Client: The target is a DUF3137 domain-containing protein from Flavobacterium.

Target sequence: MKNQINIWQEFAKEAGGTFKEGYSWRSDSTEIEYKNWKIIFDNFTVWSGKYSSKTTRVIAPVALSNNFKFEIYREGFIRKIEKIFGAQDVEIGYPEFDKAFTIKSNNEFKIKTLLRNKEIRNLIESQNEINLQISDQKGIWEEKLPENEYELAYFMDGEIRSLDTLKSLLHLFKLLLDQLHQINSNN

Starting minibinder: NMTESELRNEIAQYAEELAAEYPSPKSEKRLEKYLKALRKAKSKEQLEAIGSYLNQSSDLWERLAKQ

Backbone model:
């Protein structure tokens, strides 16, 4: 019988979400509803050559009426998860942020608009490790999602054991979803 | 604790169930890819990674069948 505290069960209770119990190779998860979006926190196993490792994932499906994609990760970090970037590096005009992070996007105007929000920048800067993206592909074979369907995603190597860190990521996702909705409605 | 054989079979069964629930040419191709990946896997860790990917993208089967 389990005697350990389950972080996803604990976070679901604290954040008012739903705990989904996993099984063996299926991760436990926390699902949180925010307005018309669902934010899912879980883990998955990444295989890289001879070794596998556990990764933390936060995702939210989001509807966008245009082809807006981006990826943000700390400068010098090596990504483990295959991502489609197909886009150029962007500098957003905040020198310390531009030095600390690599920003790739297919829409310079929209990514600059998103990152003009100081609270978003602060929450991104507060993460020790971060890979944050919007993609229209999912799965290990990067299958294209249906038209206008995208996924806002965060990845970190390892497991998160801090509720404060999970609350910070939840706050970041709520702000991002609100801003994406606003940006999508204006264009 | 599951054996490699048990783990491989459970993951394959889940993929087969998804394909059956959301029948389409894309689902059939996706099932074939998972079954091939499971046959090639050489360790419990590789099998767990394949299962993890299957589980975390299981919504794709429904979403893509609607195309």
């Amino acid at each position: 019988m389990k005697n350990q505290i389950n972080i996803w069960q604990e976070f679901a209770k604290e954040a008012g979400g739903t705990f989904k119990e996993g099984y063996s190779w299926r991760s436990d998860s926390t699902e949180i509803e925010y307005k018309n979006w669902k934010i899912i926190f879980d883990n998955f196993t990444v295989w890289s050559g001879k070794y596998s490792s556990k990764t933390t994932r936060v995702i939210a499906p989001v509807a966008l009426s245009n082809n807006f994609k981006f990826e943000i990760y700390r400068e010098g970090f090596i990504r483990k998860i295959e991502k489609i970037f197909g886009a150029q590096d962007v500098e957003i005009g905040y020198p310390e942020f531009d030095k600390a992070f690599t920003i790739k996007s297919n829409n310079e105007f929209k990514i600059k608009t998103l990152l003009r929000n100081k609270e978003i920048r602060n929450l991104i800067e507060s993460q020790n490790e971060i890979n944050l993206q919007i993609s229209d592909q999912k799965g290990i074979w990067e299958e294209k999602l249906p038209e206008n369907e995208y996924e806002l995603a965060y990845f970190m190597d390892g497991e998160i054991r801090s509720l404060d860190t999970l609350k910070s990521l939840l706050h970041l996702f709520k702000l991002l979803l609100d801003q994406l909705h606003q940006i999508n409605s204006n264009n | 604790n599951m054996t490699e054989s048990e783990l491989r079979n459970e993951i394959a069964q889940y993929a087969e169930e998804l394909a059956a629930e959301y029948p389409s040419p894309k689902s059939e191709k996706r099932l074939e890819k998972y079954l091939k990946a499971l046959r090639k896997a050489k360790s419990k860790e590789q099998l767990e990674a394949i299962g993890s990917y299957l589980n975390q993208s299981s919504d794709l089967w429904e979403r893509l069948a609607k195309q």

Consultant: Every structure and binding outcome here is predicted, not measured.

Client: Tell me whether S57Y leaves the binder binding better or worse than the starting design.

Consultant: Far worse, by prediction. Binder Ser57, in helix 3, rests against target Lys138. With tyrosine, no reliable binding arrangement emerges, perhaps because the ring needs more room than this spot offers.

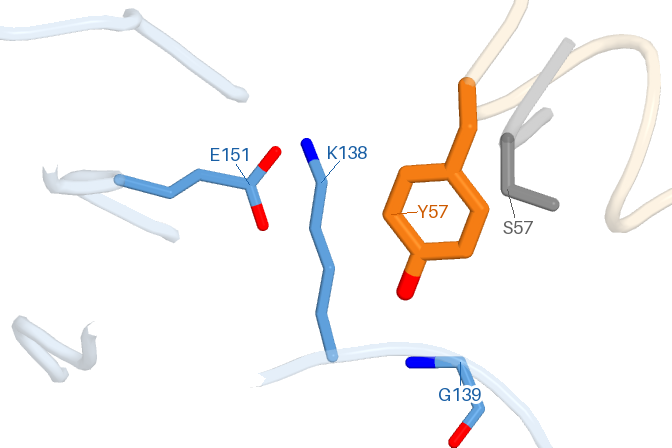
S57Y is shown with the old side chain in gray, the new one in orange, and target Lys138, Gly139 and Glu151 in blue. Only one of the repeated predictions is pictured each time, with dashes for its possible hydrogen bonds; the text counts only contacts that most of the models share.

Client: Assess whether the S52R variant is likely to gain or lose affinity.

Consultant: It is predicted to lose a great deal. Binder Ser52, in helix 3, touches target Phe44 and Thr45 and hydrogen-bonds to the Thr45 backbone. The variant has no dependable pose, suggesting that a long, charged side chain fits poorly so close to the strand.

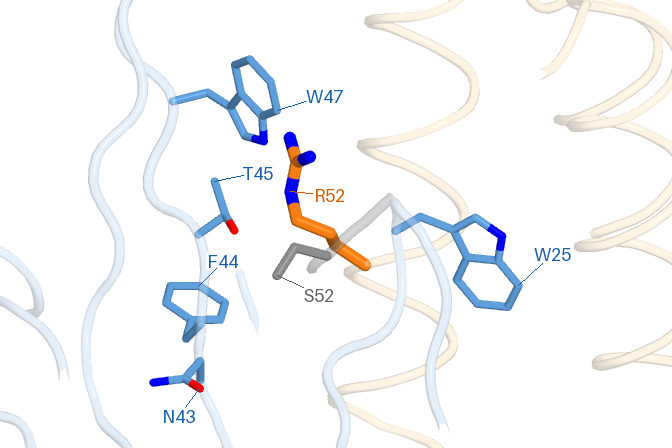
S52R appears beside target Trp25, Phe44 and Thr45.

Client: Does Y34H+A49R hurt binding?

Consultant: Yes, predicted binding suffers badly. Binder Tyr34, in helix 2, leans on target Trp141, while Ala49, in helix 3, meets target Thr45 and Trp47. The complex becomes uncertain. Lost aromatic packing or crowding by arginine could be responsible, but the two cannot be separated.

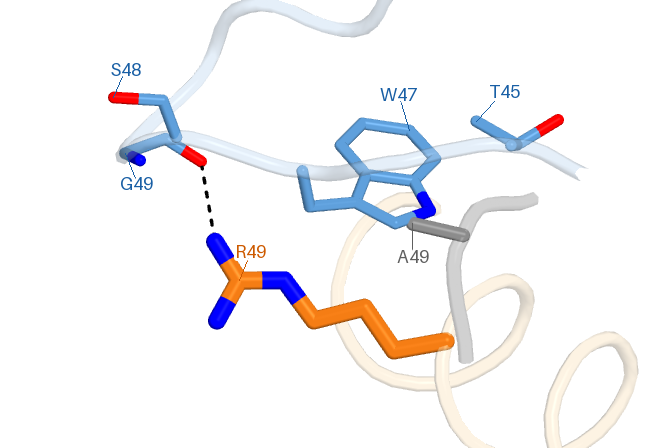
A49R appears with target Thr45, Trp47 and Ser48.

Client: Is binding better or worse with K33M?

Consultant: Worse, in the prediction. Binder Lys33, in helix 2, lies against target Trp141, and with methionine the binder's placement is unclear. Lysine can offer an aromatic ring a positive charge as well as a hydrocarbon chain, which may matter here.

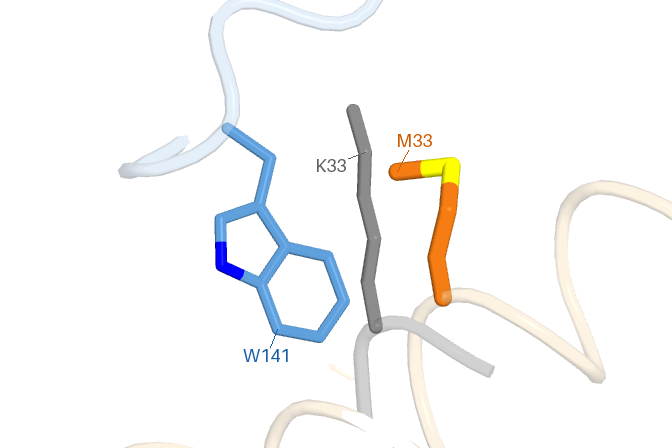
K33M is drawn next to target Trp141.

Client: Is A49S likely to gain or lose affinity?

Consultant: A large gain is predicted, and this variant becomes the baseline. Binder Ser49 keeps alanine's contacts with target Thr45 and Trp47 and adds hydrogen bonds to the backbone of both. Its small hydroxyl probably satisfies exposed polar groups on the strand without crowding it. Elsewhere, binder Tyr34 now reaches target Ile140, and binder Glu45 reaches target Trp47.

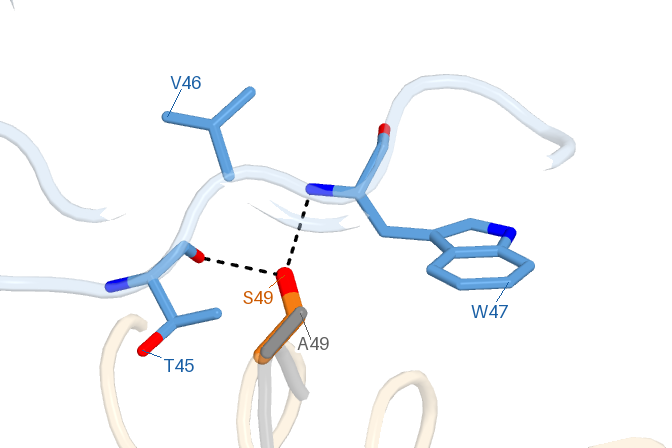
A49S is shown alongside target Thr45, Val46 and Trp47.

Client: Does adding Q56H+R63W hurt binding?

Consultant: Yes, modelled binding drops sharply. In helix 3, binder Gln56 contacts target Phe44 and hydrogen-bonds with target Arg57, while binder Arg63 touches target Leu145 and forms a salt bridge with Glu149. No convincing complex remains. Both substitutions put rings in place of flexible polar chains, and either could be at fault.

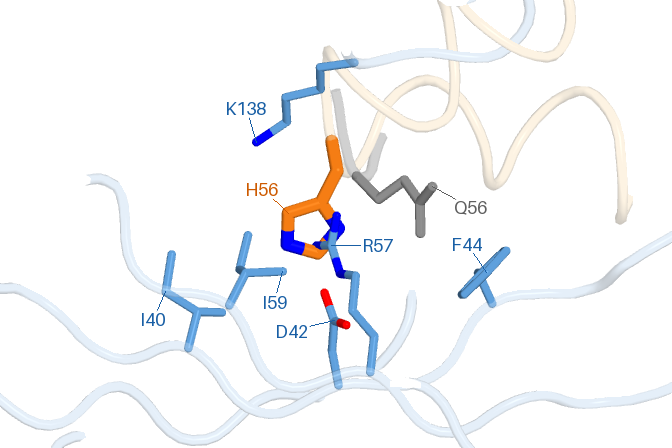
Q56H, overlaid on the earlier design's pose, appears with target Asp42, Phe44 and Arg57.

Client: Tell me whether K33L+Q56N does better or worse than the baseline.

Consultant: Much worse, as computed, with no trustworthy pose. Leucine removes the binder's charge beside target Trp141, and asparagine may be too short to reproduce glutamine's contacts with target Phe44 and Arg57. The K33M result makes the lysine a suspect, though this pair isolates neither substitution.

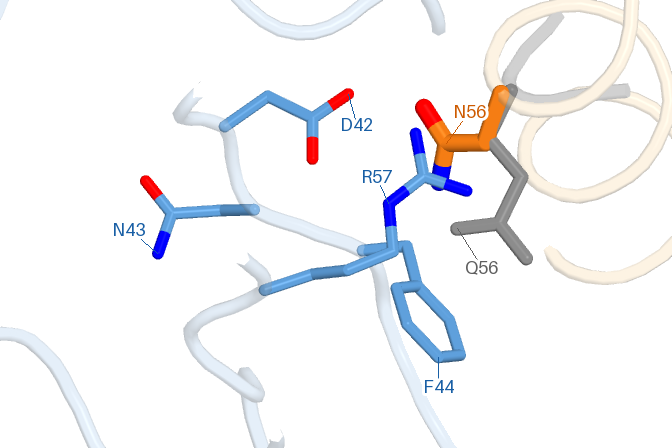
Q56N is drawn with target Asp42, Asn43, Phe44 and Arg57.

Client: Assess whether R63H is likely to gain or lose affinity.

Consultant: A heavy loss is expected, and the binder no longer docks convincingly. Histidine is shorter than arginine and mostly neutral, so it probably cannot maintain the salt bridge to target Glu149. Arginine seems worth keeping despite the like charge of target Lys138 nearby.

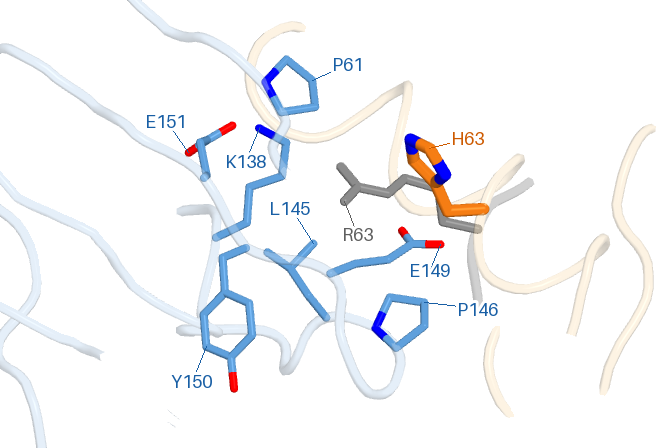
R63H appears among target Lys138, Leu145, Glu149 and Glu151.

Client: Does R30F hurt binding?

Consultant: Yes, severely, according to the prediction. Binder Arg30, in helix 2, forms a salt bridge with target Glu143. Phenylalanine still touches that glutamate but cannot pair with its charge, the likely cost. Other contacts shift too: binder Ala37 meets target Trp141, while binder Gln56 loses its backbone hydrogen bond to target Arg57 and gains one to Lys138.

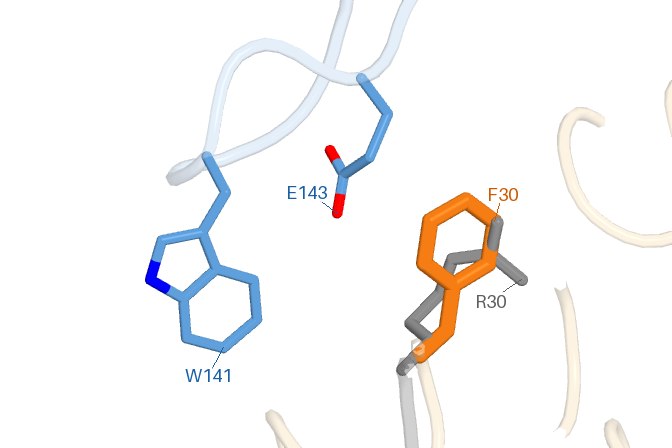
R30F is shown with target Trp141 and Glu143.

Client: Does L64F leave binding better or worse?

Consultant: Predicted binding is far worse. Binder Leu64, late in helix 3, nestles against target Glu143, Leu145 and Pro146. Phenylalanine keeps the latter two and loses Glu143, while binder Arg63 gains packing against target Glu149. These modest changes do not explain so large a drop.

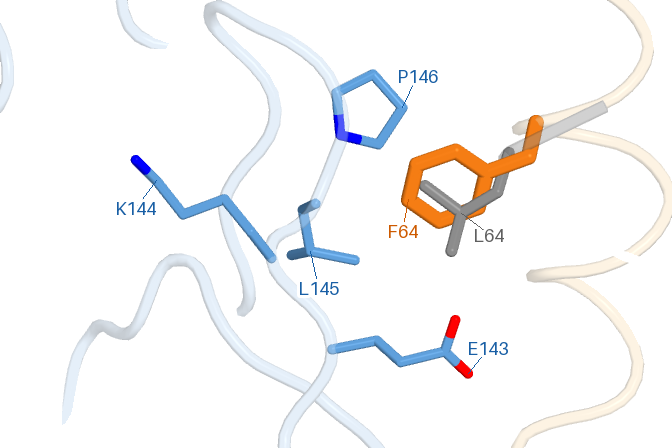
L64F appears beside target Glu143, Lys144, Leu145 and Pro146.

Client: Would L60F gain or lose affinity?

Consultant: It is predicted to lose substantially. Binder Leu60, in helix 3, sits against target Lys138, and the variant cannot be placed with confidence. A broad, rigid ring may fit this target loop less well than leucine does.

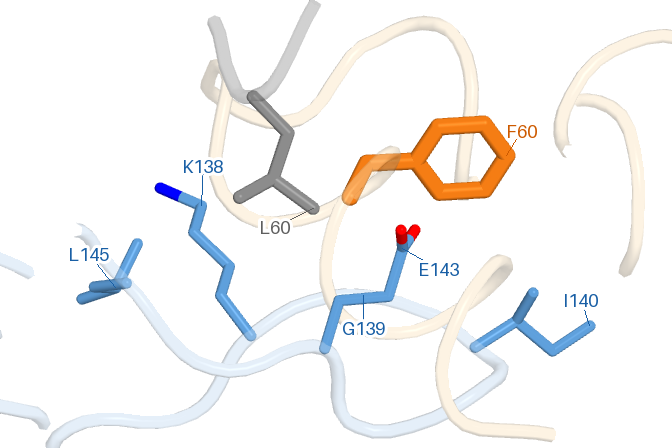
L60F, overlaid on the earlier design's pose, is drawn with target Lys138, Ile140, Glu143 and Leu145.

Client: Does R63M hurt binding?

Consultant: Yes, computed binding falls steeply. Binder Met63 touches target Pro146 and Glu149, but the salt bridge is gone. Binder Tyr34 also loses target Ile140, and binder Asn55 loses target Trp25. Together with R63H, this suggests that position 63 needs its positive charge.

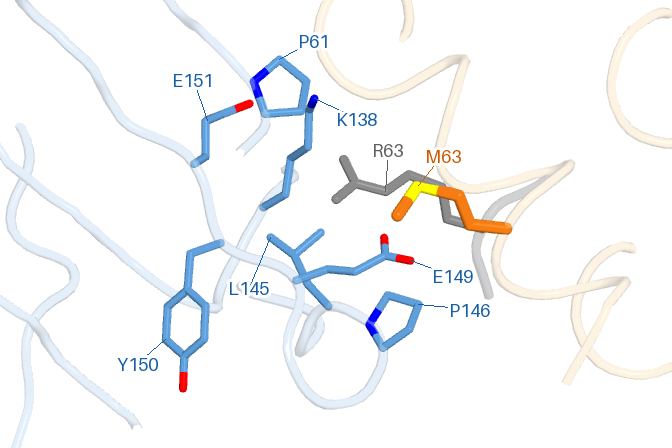
R63M is shown near target Leu145, Pro146, Glu149 and Glu151.

Client: Tell me whether Q56T binds better or worse than the baseline.

Consultant: Better, by prediction, so it joins A49S in the baseline. Binder Thr56 retains the packing and backbone hydrogen bond with target Arg57, but gives up glutamine's side-chain hydrogen bond and its contact with target Phe44. The contacts alone do not explain the gain. Threonine's compact, branched shape may simply fit more comfortably.

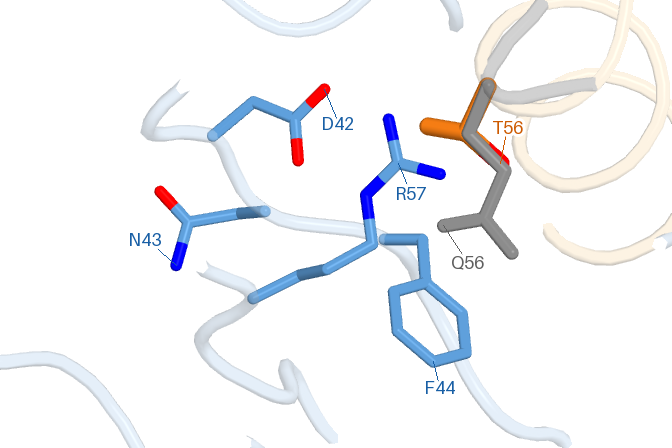
Q56T appears with target Asp42, Asn43, Phe44 and Arg57.

Client: Assess whether L60P is likely to gain or lose affinity.

Consultant: A large loss is expected. Leucine at binder position 60 contacts target Lys138, whereas proline leaves no credible complex. Lacking a backbone amide hydrogen, proline probably distorts helix 3, which carries most of the interface.

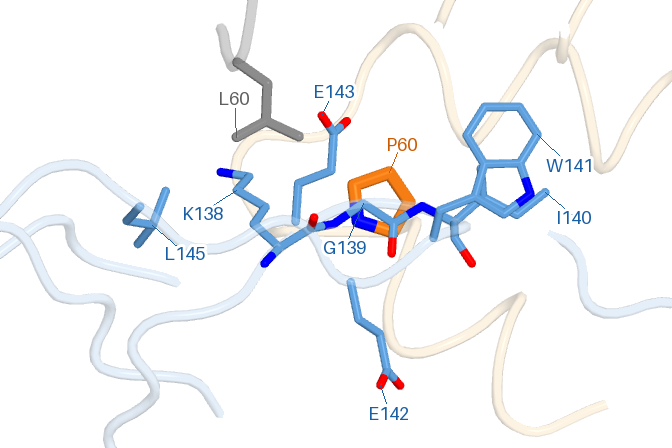
L60P, overlaid on the earlier design's pose, appears with target Lys138, Ile140, Glu143 and Leu145.

Client: Does D59Q hurt binding?

Consultant: Yes, the predicted damage is large. Binder Asp59, in helix 3, forms a salt bridge with target Lys138, although it also lies near the negative target Glu151. With neutral glutamine the pose is unresolved, suggesting that the attraction outweighs the repulsion.

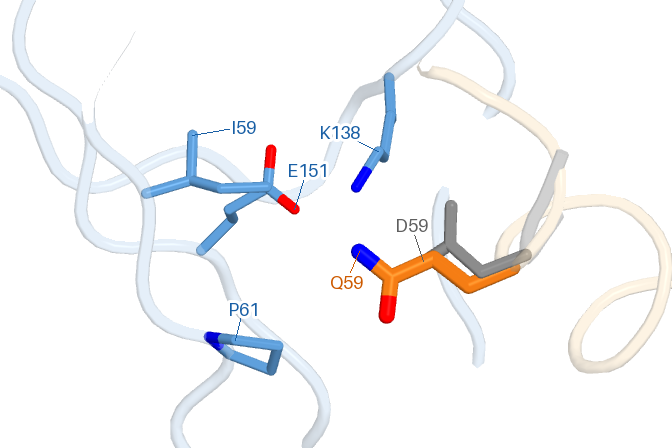
D59Q, overlaid on the earlier design's pose, is shown with target Lys138 and Glu151.

Client: Is S52T better or worse than the baseline?

Consultant: Far worse in predicted binding. Binder Ser52 lies against target Phe44 and hydrogen-bonds to the Thr45 backbone. Threonine preserves the hydroxyl yet yields no reliable pose. Since arginine also fares badly here, the space may be too tight even for an extra methyl group.

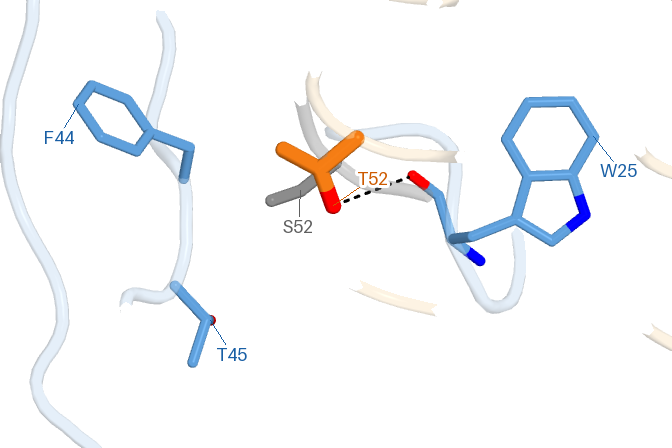
S52T is drawn beside target Trp25, Phe44 and Thr45.

Client: Is N55W+L64W likely to gain or lose affinity?

Consultant: It is predicted to gain, and both substitutions enter the baseline. In helix 3, binder Trp55 keeps asparagine's contacts with target Trp25 and Arg26 and extends to Ser27, hydrogen-bonding to its backbone. Binder Trp64 gives up leucine's contact with target Glu143, keeps Leu145 and Pro146, and hydrogen-bonds to the Lys144 backbone. Binder Arg63 also gains a salt bridge to target Glu151, while helix 1 loses some packing against target Tyr23 and Arg26.

Tryptophan combines a broad ring with a hydrogen-bond donor that phenylalanine lacks, which might explain the contrast with L64F. Still, neither substitution can be credited alone.

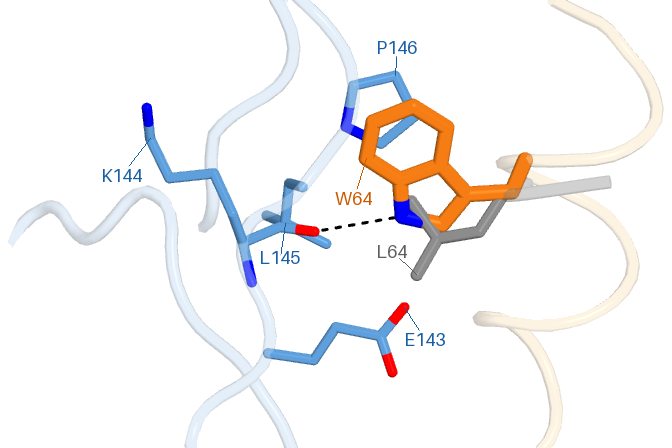
L64W appears with target Glu143, Lys144, Leu145 and Pro146.

Client: Which design comes out best overall?

Consultant: The one carrying A49S+N55W+Q56T+L64W. Its predicted binding is far better than the starting design's, and its interface is modelled with confidence.

Final sequence: NMTESELRNEIAQYAEELAAEYPSPKSEKRLEKYLKALRKAKSKEQLESIGSYLWTSSDLWERWAKQ

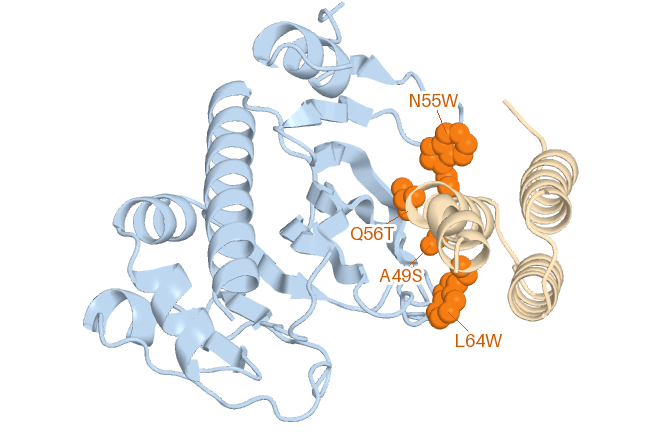
The whole final complex shows the target in pale blue, the binder in pale orange, and side chains that differ from the start as orange spheres.

Client: What does this target want from a binder?

Consultant: The predictions favor an interface built on helix 3, with small hydroxyl side chains facing the target's strands. Binder Ser49 and Ser52 hydrogen-bond to the backbone of the strand bearing Thr45 and Trp47, and Thr56 sits against target Arg57. Beside the target's loops, binder Trp55 and Trp64 are favored as a pair, each combining packing with a backbone hydrogen bond.

They also favor keeping complementary charges: binder Arg30 with target Glu143, binder Asp59 with target Lys138, and binder Arg63 with target Glu149 and Glu151. Binder Lys33 and Tyr34 cover target Trp141. Binder Leu7, Ile11 and Tyr14 cover target Trp25, though no variant probes those three.

In the binder, the predictions argue against enlarging Ser52, neutralizing those charged residues, placing tyrosine at 57 or phenylalanine at 60 or 64, and interrupting helix 3 with proline at 60.